Q: How does this starting antibody Fv sit on its target, a UPF0033 domain-containing protein from Alphaproteobacteria?

Target: MKNKNSEPKYFLDITKEVCPITFVRVRLQIEKMSPNEILEVLLQGEEPMSSILSSVEELGHTILSVDLDPPSDKVSPPIYRALIKSQAKGKDN

Starting design: VH: QVQLQQSGPELVKPGASVKISCKASGYYFGIYFISWVKQRPGEGPEWIGRILPLNGSTSSTGKFKDKATLTADKSSNTAYIHLSSLTSEDSAVYFCARNTGPTPLGYWGQGTTLTVSS VL: DIQMTQSPASLSASVGEAVTITCRLSENVGSYVAWYQQKQGKSPQLLVYRASNLAEGVPSRFSGSGSGTQFSLKINSLQPEDFGTYYCQHSEDIPATFGGGTKLEIK

Structure prediction before any mutation:
């Protein structure tokens, strides 16, 4: 039976981090997740977010959505919110 | 106001290729998926695939893997579908559509009619 | 691939009646089914997402229900503008498969 869940179970705020720490933290968090669990990630900047999303896709995970952080219209560069669904192979956590 | 404006109707010969455009306005183009949907006359919609313009990521059904190529140009806020090796089976209306936040396909283009005729 | 069976294929009803359209899926999809209305010559319009949530601007006579493998769209007190074709769609993951449709004709 497949359990479909669009609500994030895990949250990672890396808006104050820089590459490569940002990707390391995202990868380590996803590696601890069970398949079909969802991670919400906050990250500042378009290019860093684009890079992270490409990297998690290369690892086989699915991007569900990307949005701007609605409470902070005055933040520059913008904060992006991504939902990433784990497709981790052979691991149950 | 979110709008998706598609290019006009196409009449092409078998074996040709065509590129259909979908120009987006009224939102941040880069961060929302654009899906493409095929609908033949008298039939239901058929999902082709989607693209995330932010990083160029695409996903499509196996049926369309060798038929359709999805691209996006962030500088012009335009998504494209390139259809190759056209046959009469490719004659259809093609729609672009965008998610509404957590919802599926909440915003639709007006459709582009493709006619493949010998 | 998830098989989606939509029923009935067509349906005729009078203004003021209630109708129910059903979508059955070969696998459990939780609540990730959407419903669309399509008028002839127009693009589809989203009515319901995640089984039971009405899209913005959709009249309250529309309601969605279901979970798992069976989902329904109900239209209470049909209006003349409700004629057209209705589609369900599995919408959480790829491929985002559509049902075969239900044509609703108003007497």
């Amino acid at each position: 039976m497949k359990n479909k869940n669009s609500e994030p179970k895990y949250f990672l705020d890396i808006t104050k981090e820089v590459c490569p720490i940002t990707f390391v933290r995202v990868r380590l968090q996803i590696e601890k997740m069970s398949p079909n669990e969802i991670l919400e990630v906050l990250l500042q900047g378009e290019e860093p977010m684009s890079s992270i999303l490409s990297s998690v896709e290369e690892l086989g995970h699915t991007i569900l959505s990307v949005d701007l952080d609605p409470p902070s219209d005055k933040v520059s560069p913008p904060i992006y919110r991504a939902l990433i669904k784990s497709q981790a192979k052979g691991k149950d956590n | 106001q979110v709008q998706l404006q598609q290019s006009g109707p196409e009449l092409v010969k078998p074996g040709a290729s065509v590129k259909i455009s979908c120009k987006a306005s009224g939102y941040y183009f880069g961060i929302y998926f654009i899906s493409w949907v095929k609908q033949r006359p008298g039939e239901g919609p058929e999902w082709i695939g989607r693209i995330l313009p932010l990083n160029g990521s695409t996903s499509s059904t196996g049926k369309f893997k060798d038929k359709a190529t999805l691209t996006a140009d962030k500088s012009s806020n335009t998504a494209y579908i390139h259809l190759s090796s056209l046959t009469s089976e490719d004659s259809a209306v093609y729609f672009c559509a965008r998610n509404t936040g957590p919802t599926p396909l909440g915003y639709w283009g007006q459709g582009t009619t493709l006619t493949v005729s010998s | 691939d998830i098989q989606m069976t939509q029923s009935p294929a067509s349906l005729s009803a009078s203004v003021g009646e209630a109708v129910t359209i059903t979508c059955r899926l070969s696998e459990n999809v939780g609540s990730y089914v959407a419903w669309y209305q399509q008028k002839q010559g127009k693009s589809p319009q989203l009515l319901v997402y995640r089984a039971s949530n009405l899209a913005e601007g959709v009249p309250s006579r529309f309601s969605g229900s279901g979970s798992g493998t069976q989902f329904s769209l109900k239209i209470n007190s049909l209006q003349p503008e409700d004629f057209g074709t209705y589609y369900c769609q599995h919408s959480e993951d790829i491929p985002a498969t559509f049902g075969g449709g239900t044509k609703l004709e108003i007497k």

A: All structures and binding effects here come from computation, not experiment. Numbering is sequential along each chain. In CDR-H1, heavy-chain Y28 hydrogen-bonds to target E46 and Y80, while heavy-chain I31 and F33 rest on the target's strands. In CDR-H2, heavy-chain R50 and L52 meet target I63, while heavy-chain L54, N55 and S57 face a helix. The light chain reaches target K4, S6 and K85.

Q: What comes of heavy-chain I to K at position 31 with light-chain E to Q at position 92?

A: The pair is predicted to bind far worse, so the starting design remains the template, the best so far. Heavy-chain I31 lies against target V66, D67 and Y80, and light-chain E92 forms a salt bridge with target K85. The variant has no reliable pose. Either a charge on that largely nonpolar patch or the missing bridge could be responsible.

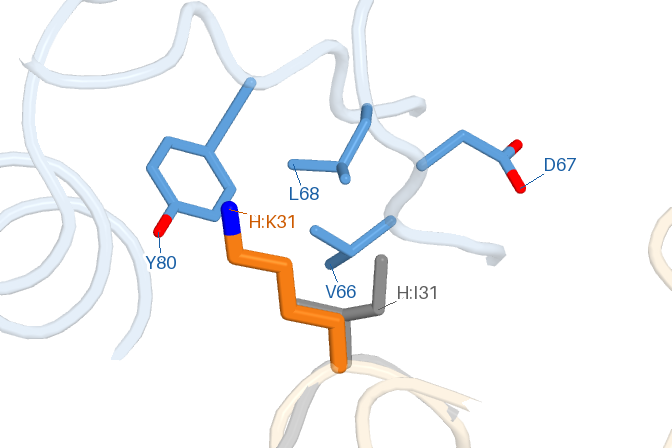
Heavy-chain I to K at position 31, overlaid on the earlier pose, with the old side chain gray, the new orange, and target V66, D67, L68 and Y80 blue. Each close-up shows one of several predicted models, with close polar atoms joined by dashes; the discussion ignores those that don't recur across predictions.

Q: And heavy-chain F to H at position 33 with light-chain E to Y at position 92?

A: This round is inferior by the score and is dropped. Heavy-chain F33 covers target I63, which probably suits polar histidine less, and tyrosine cannot keep the salt bridge to target K85. No dependable pose emerges, and the effects cannot be separated.

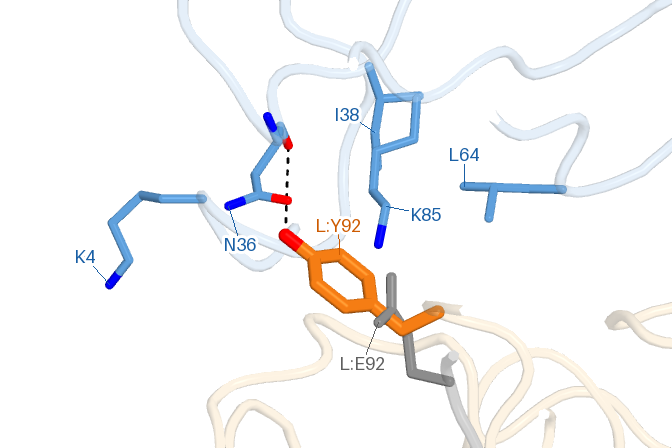
Light-chain E to Y at position 92, with target K4, I38, L64 and K85.

Q: What about heavy-chain N to L at position 55?

A: It is predicted to bind better and becomes the template. Asparagine touches target S50 and hydrogen-bonds to S54 and E57; leucine lies against target S50, L53 and S54. Nonpolar contact with this helix apparently outweighs those bonds. The pose also shifts, bringing heavy-chain L54 onto target M49 and heavy-chain Y32 onto target D67, while heavy-chain Y28 leaves target L68.

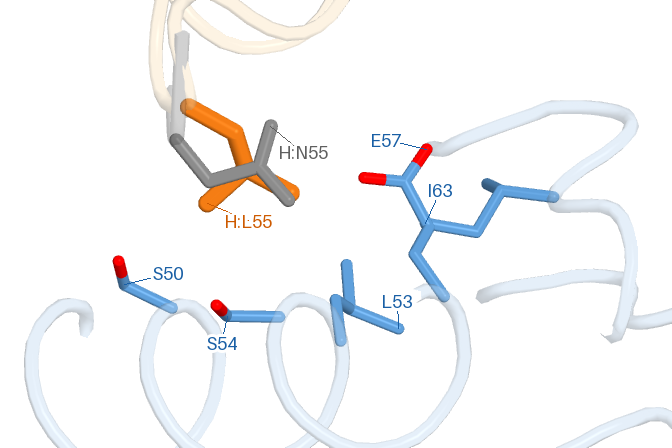
Heavy-chain N to L at position 55, with target S50, L53, S54 and E57.

Q: How does heavy-chain L to A at position 52 fare?

A: It is predicted to be strongly deleterious, and leucine stays. In the template it only grazes target I63, yet the alanine variant cannot be placed with confidence. So light a contact does not explain the loss; perhaps leucine supports the loop's shape.

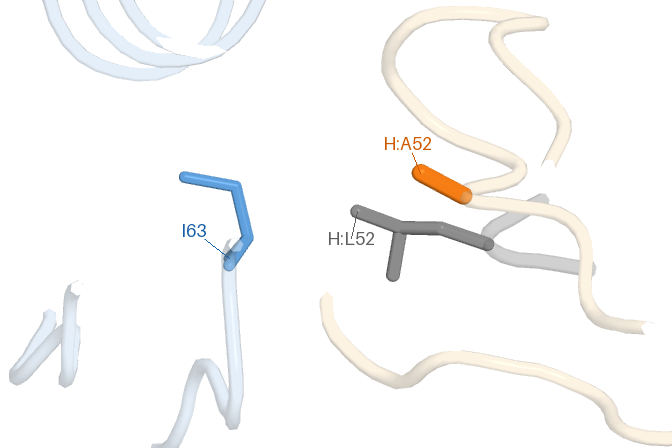
Heavy-chain L to A at position 52, with target I63.

Q: And heavy-chain L to R at position 54?

A: This replacement is predicted to bind far worse and is discarded. Leucine nestles against target E46, M49 and S50, whereas arginine yields no trustworthy pose. Despite the nearby glutamate, this site seems to prefer a compact nonpolar group.

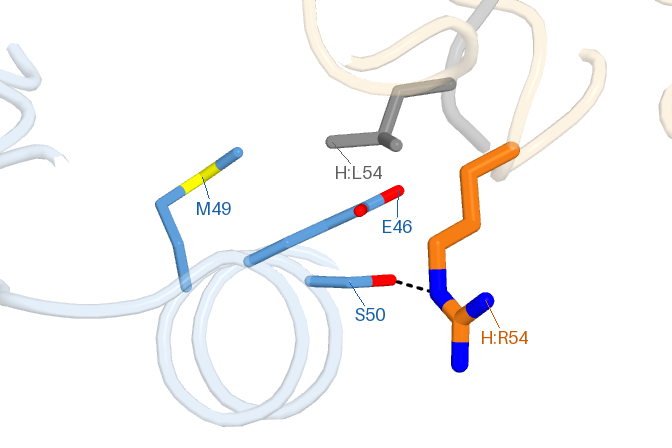
Heavy-chain L to R at position 54, with target E46, M49 and S50.

Q: What happens with heavy-chain R to Q at position 50 and light-chain V to D at position 29?

A: They are predicted to bind worse, so the template holds. Arginine hydrogen-bonds to the backbone of target I63, while the shorter glutamine finds no lasting partner. Light-chain position 29 trades a faint touch on target N3 for one on N5. The lost bond is a plausible but unisolated cause, and new light-chain bonds to target N3 and S6 do not rescue the pair.

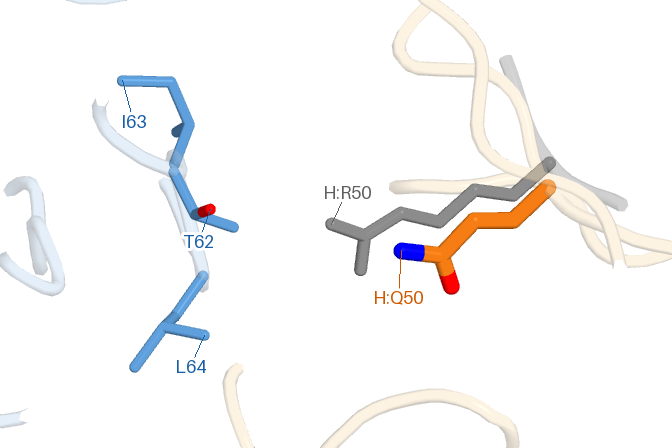
Heavy-chain R to Q at position 50, with target T62, I63 and L64.

Q: How about heavy-chain Y to W at position 28 with light-chain Y to I at position 32?

A: The variant is far inferior by the score and is set aside. Heavy-chain Y28 hydrogen-bonds to target E46 and leans on Y80, while light-chain Y32 rests on target S6. With both replaced, the pose is uncertain. Tryptophan may be too bulky, though this round alone cannot assign blame.

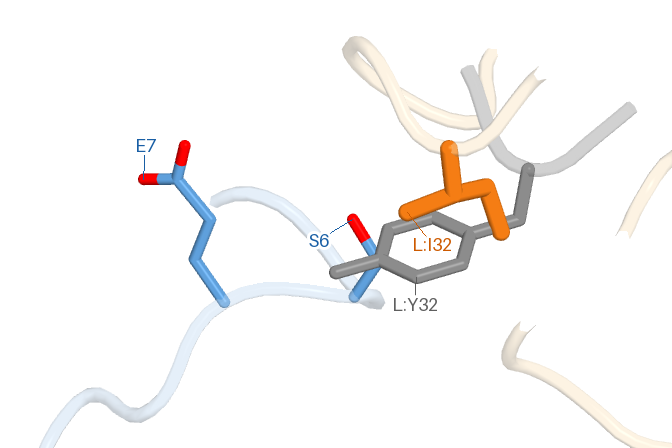
Light-chain Y to I at position 32, with target S6 and E7.

Q: And heavy-chain F to Y at position 33 with light-chain S to Q at position 31?

A: These are predicted to bind far worse, and neither is kept. Phenylalanine sits on target I63 and serine merely brushes target N3; the variant has no credible pose. Both more polar rings tried at heavy-chain position 33 accompany losses, suggesting a nonpolar preference, although neither comes alone.

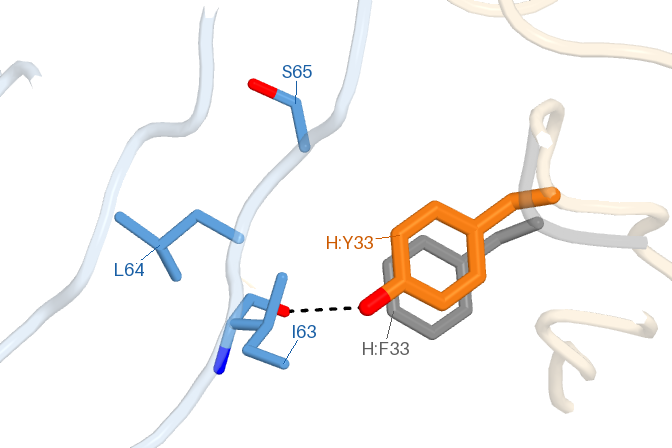
Heavy-chain F to Y at position 33, with target I63, L64 and S65.

Q: What of heavy-chain P to Y at position 102 with light-chain N to S at position 28?

A: The combination is predicted to be strongly deleterious, leaving the template unchanged. Proline just reaches target D67, and asparagine target N3. These slight contacts do not explain why the variant lacks a reliable pose, but proline's rigidity may help shape CDR-H3.

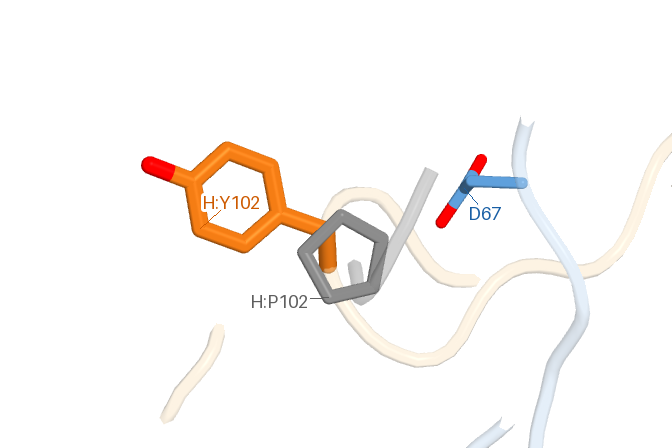
Heavy-chain P to Y at position 102, overlaid on the earlier pose, with target D67.

Q: What do light-chain V to N at position 29 and Y to L at position 32 do?

A: Together they are predicted to be neutral and are not adopted. Leucine keeps tyrosine's contact with target S6, and position 29 goes from skimming target N3 to a backbone hydrogen bond with target N36. Meanwhile, heavy-chain L55 loses contact with target S54.

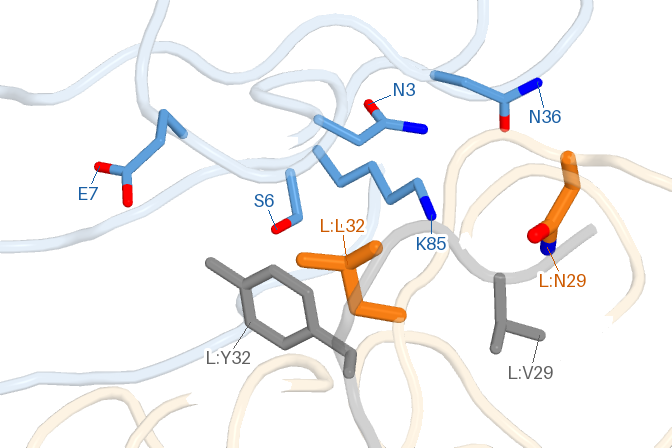
Light-chain V to N at position 29 and Y to L at position 32, with target N3, S6 and N36.

Q: And light-chain Y to I at position 32 alone?

A: It is level by the score, so tyrosine stays. Isoleucine also rests on target S6, so the ring appears dispensable. This points to heavy-chain W28 as the likelier problem in the earlier pairing.

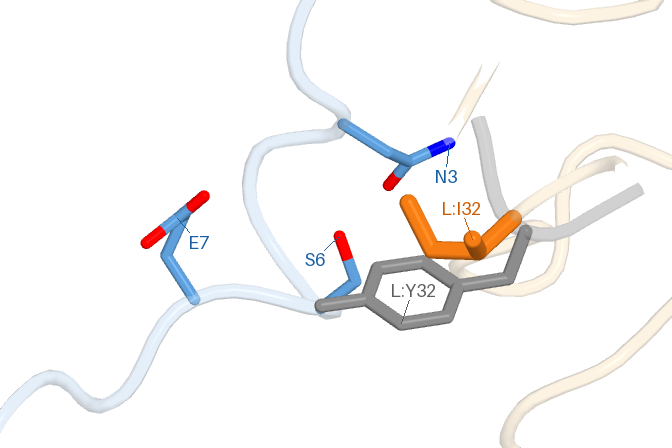
Light-chain Y to I at position 32, with target N3, S6 and E7.

Q: What follows from heavy-chain Y to F at position 32 with light-chain E to D at position 92?

A: The pair is predicted to be beneficial and becomes the template. Tyrosine touches and hydrogen-bonds to target D67, whereas phenylalanine settles among target V66, D67, L68 and Y80, plausibly because it has no hydroxyl to bury. Glutamate by now only grazes the target; the shorter aspartate contacts target K4 and bonds backbone to backbone with N5. The pose shifts, bringing heavy-chain I31 onto target M49 and S50 and taking heavy-chain Y28 off target Y80. Neither replacement can take sole credit.

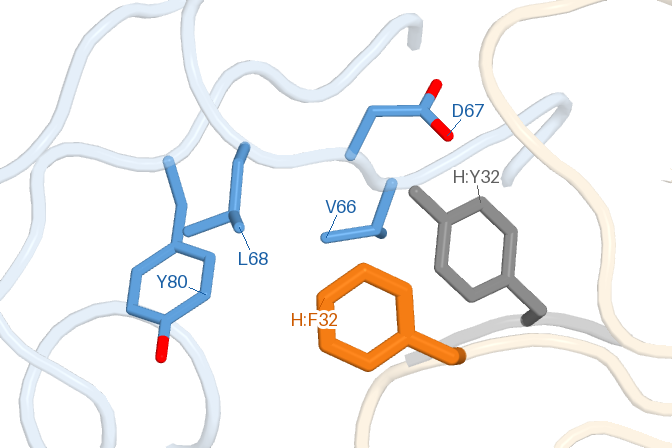
Heavy-chain Y to F at position 32, with target V66, D67, L68 and Y80.

Q: How does light-chain G to E at position 30 compare?

A: It is predicted to bind about equally and is not retained. Glycine lightly touches target K4, but glutamate makes no consistent contact, so the opposite charges apparently go unpaired.

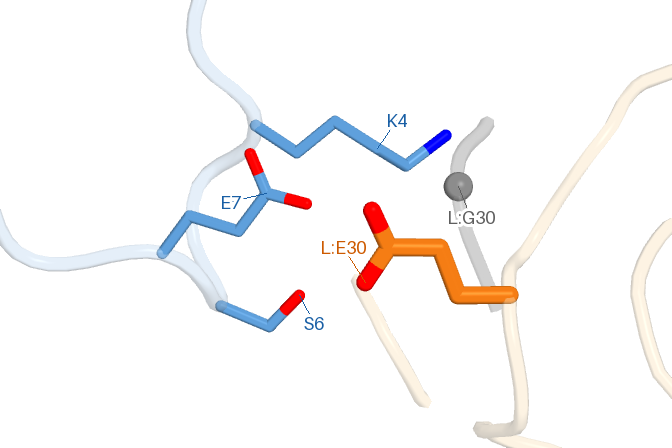
Light-chain G to E at position 30, with target K4, S6 and E7.

Q: And heavy-chain G to K at position 30 with heavy-chain N to F at position 99?

A: This round is superior by the score, and both enter the template. Unlike glycine, lysine brushes target E47 and S50. Phenylalanine gives up asparagine's faint touch on target D67, while heavy-chain T103 gains contact with target P71. The contacts explain little; attraction to the acidic helix or a reshaped CDR-H3 might contribute.

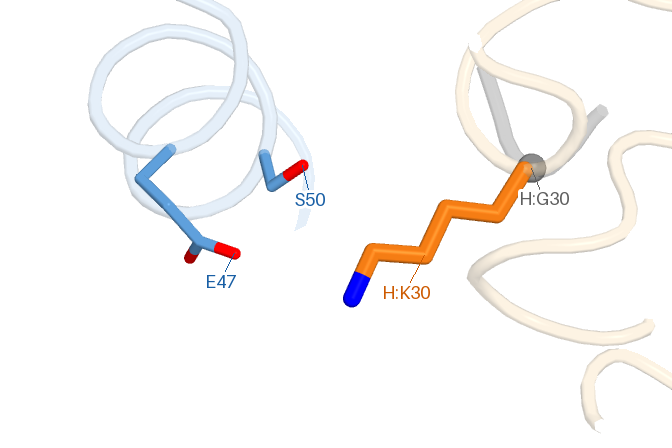
Heavy-chain G to K at position 30, with target E47 and S50.

Q: What about heavy-chain T to S at position 100 with light-chain S to Y at position 91?

A: They are predicted to be neutral, so the template stands. Threonine's contact with target V66 gives way to a marginal one with D67, and light-chain position 91 loses its slight touch on target N5. In the shifted pose, heavy-chain K30 forms a salt bridge with target E46, but heavy-chain Y28 loses contacts with target E46 and E47. Gains and losses may cancel.

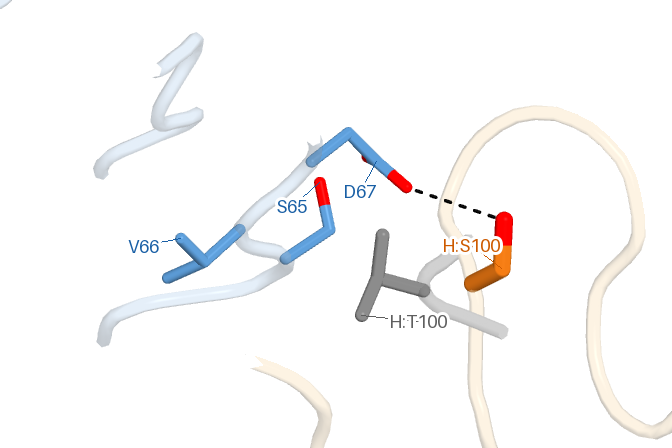
Heavy-chain T to S at position 100, with target S65, V66 and D67.

Q: And heavy-chain Y to F at position 28 with heavy-chain T to I at position 103?

A: The variant is predicted to bind about as well and is not carried forward. Phenylalanine keeps contact with target E46 but lacks the hydrogen bond to E47. Isoleucine keeps target P71 but lets go of D67. Neither hydroxyl seems essential here.

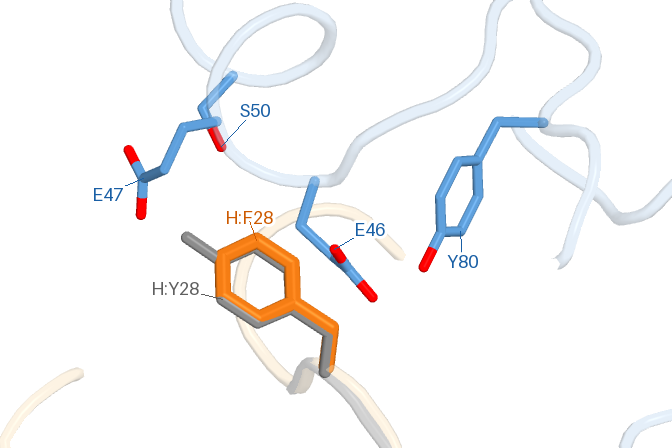
Heavy-chain Y to F at position 28, with target E46, E47, S50 and Y80.

Q: What does heavy-chain T to S at position 100 do by itself?

A: It is predicted to be neutral, and threonine remains. Serine exchanges threonine's packing against target V66 for a hydrogen bond to that residue's backbone and contact with target S65, seemingly an even trade.

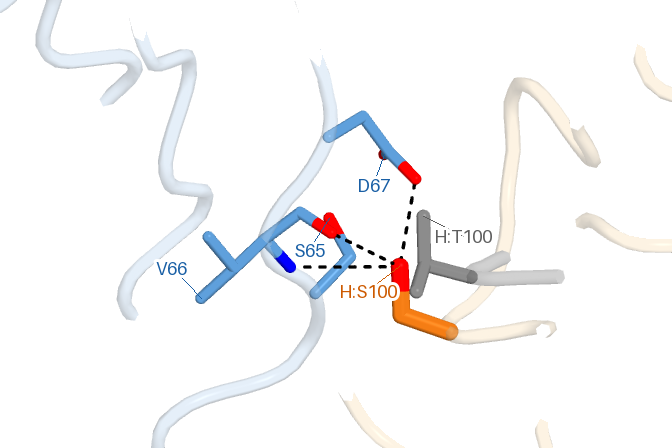
Heavy-chain T to S at position 100, with target S65, V66 and D67.

Q: How about heavy-chain G to E at position 106?

A: It is predicted to bind far worse and is rejected. Neither residue steadily touches the target, yet the pose moves: heavy-chain I31 leaves target M49, and heavy-chain Y28 switches its hydrogen bond from target E47 to E46. The effect looks indirect, perhaps because CDR-H3 needs glycine's small size or flexibility.

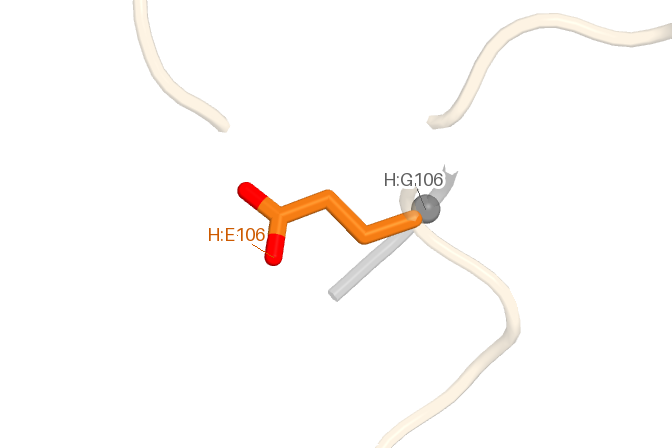
Heavy-chain G to E at position 106, with the old binder overlaid on the new pose and no target residue near enough to draw.

Q: Which design is best overall?

A: It carries heavy-chain K30, F32, L55 and F99 with light-chain D92. It is predicted to bind far better than the start, with a confidently modelled interface.

Final design: VH: QVQLQQSGPELVKPGASVKISCKASGYYFKIFFISWVKQRPGEGPEWIGRILPLLGSTSSTGKFKDKATLTADKSSNTAYIHLSSLTSEDSAVYFCARFTGPTPLGYWGQGTTLTVSS VL: DIQMTQSPASLSASVGEAVTITCRLSENVGSYVAWYQQKQGKSPQLLVYRASNLAEGVPSRFSGSGSGTQFSLKINSLQPEDFGTYYCQHSDDIPATFGGGTKLEIK

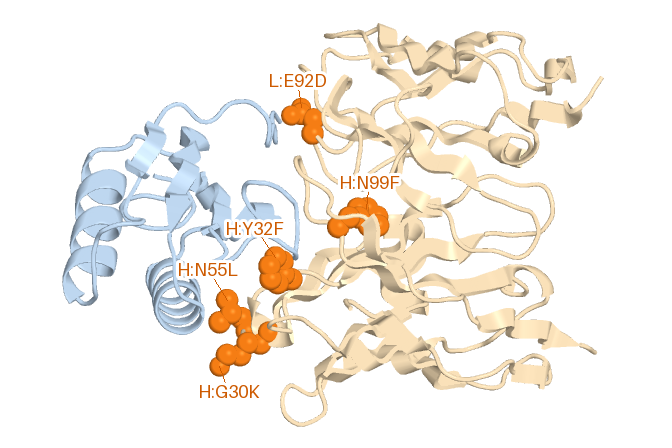
The whole final complex, target pale blue and binder pale orange, with side chains that differ from the start as orange spheres.

Q: What does this target want from a binder?

A: The predictions favor nonpolar heavy-chain side chains on two surfaces: aliphatic I31, L54 and L55 along the target helix around S50 and L53, and hydroxyl-free rings on the strands, with heavy-chain F32 against target V66, L68 and Y80 and heavy-chain F33 against target I63. Polar contacts surround them: heavy-chain R50 bonds to the target backbone, light-chain D92 to target N5 and S6, and the unvaried heavy-chain R98 and light-chain E56 pair with target D73 and K74. Light-chain position 32 and heavy-chain position 100 tolerate some change.

The predictions argue against shrinking heavy-chain L52, or placing arginine at heavy-chain position 54 or glutamate at 106. Less certainly, since the evidence comes from paired replacements, they favor keeping heavy-chain K30, R50, F99 and P102, and avoiding tryptophan at heavy-chain position 28, lysine at 31 and polar rings at 33.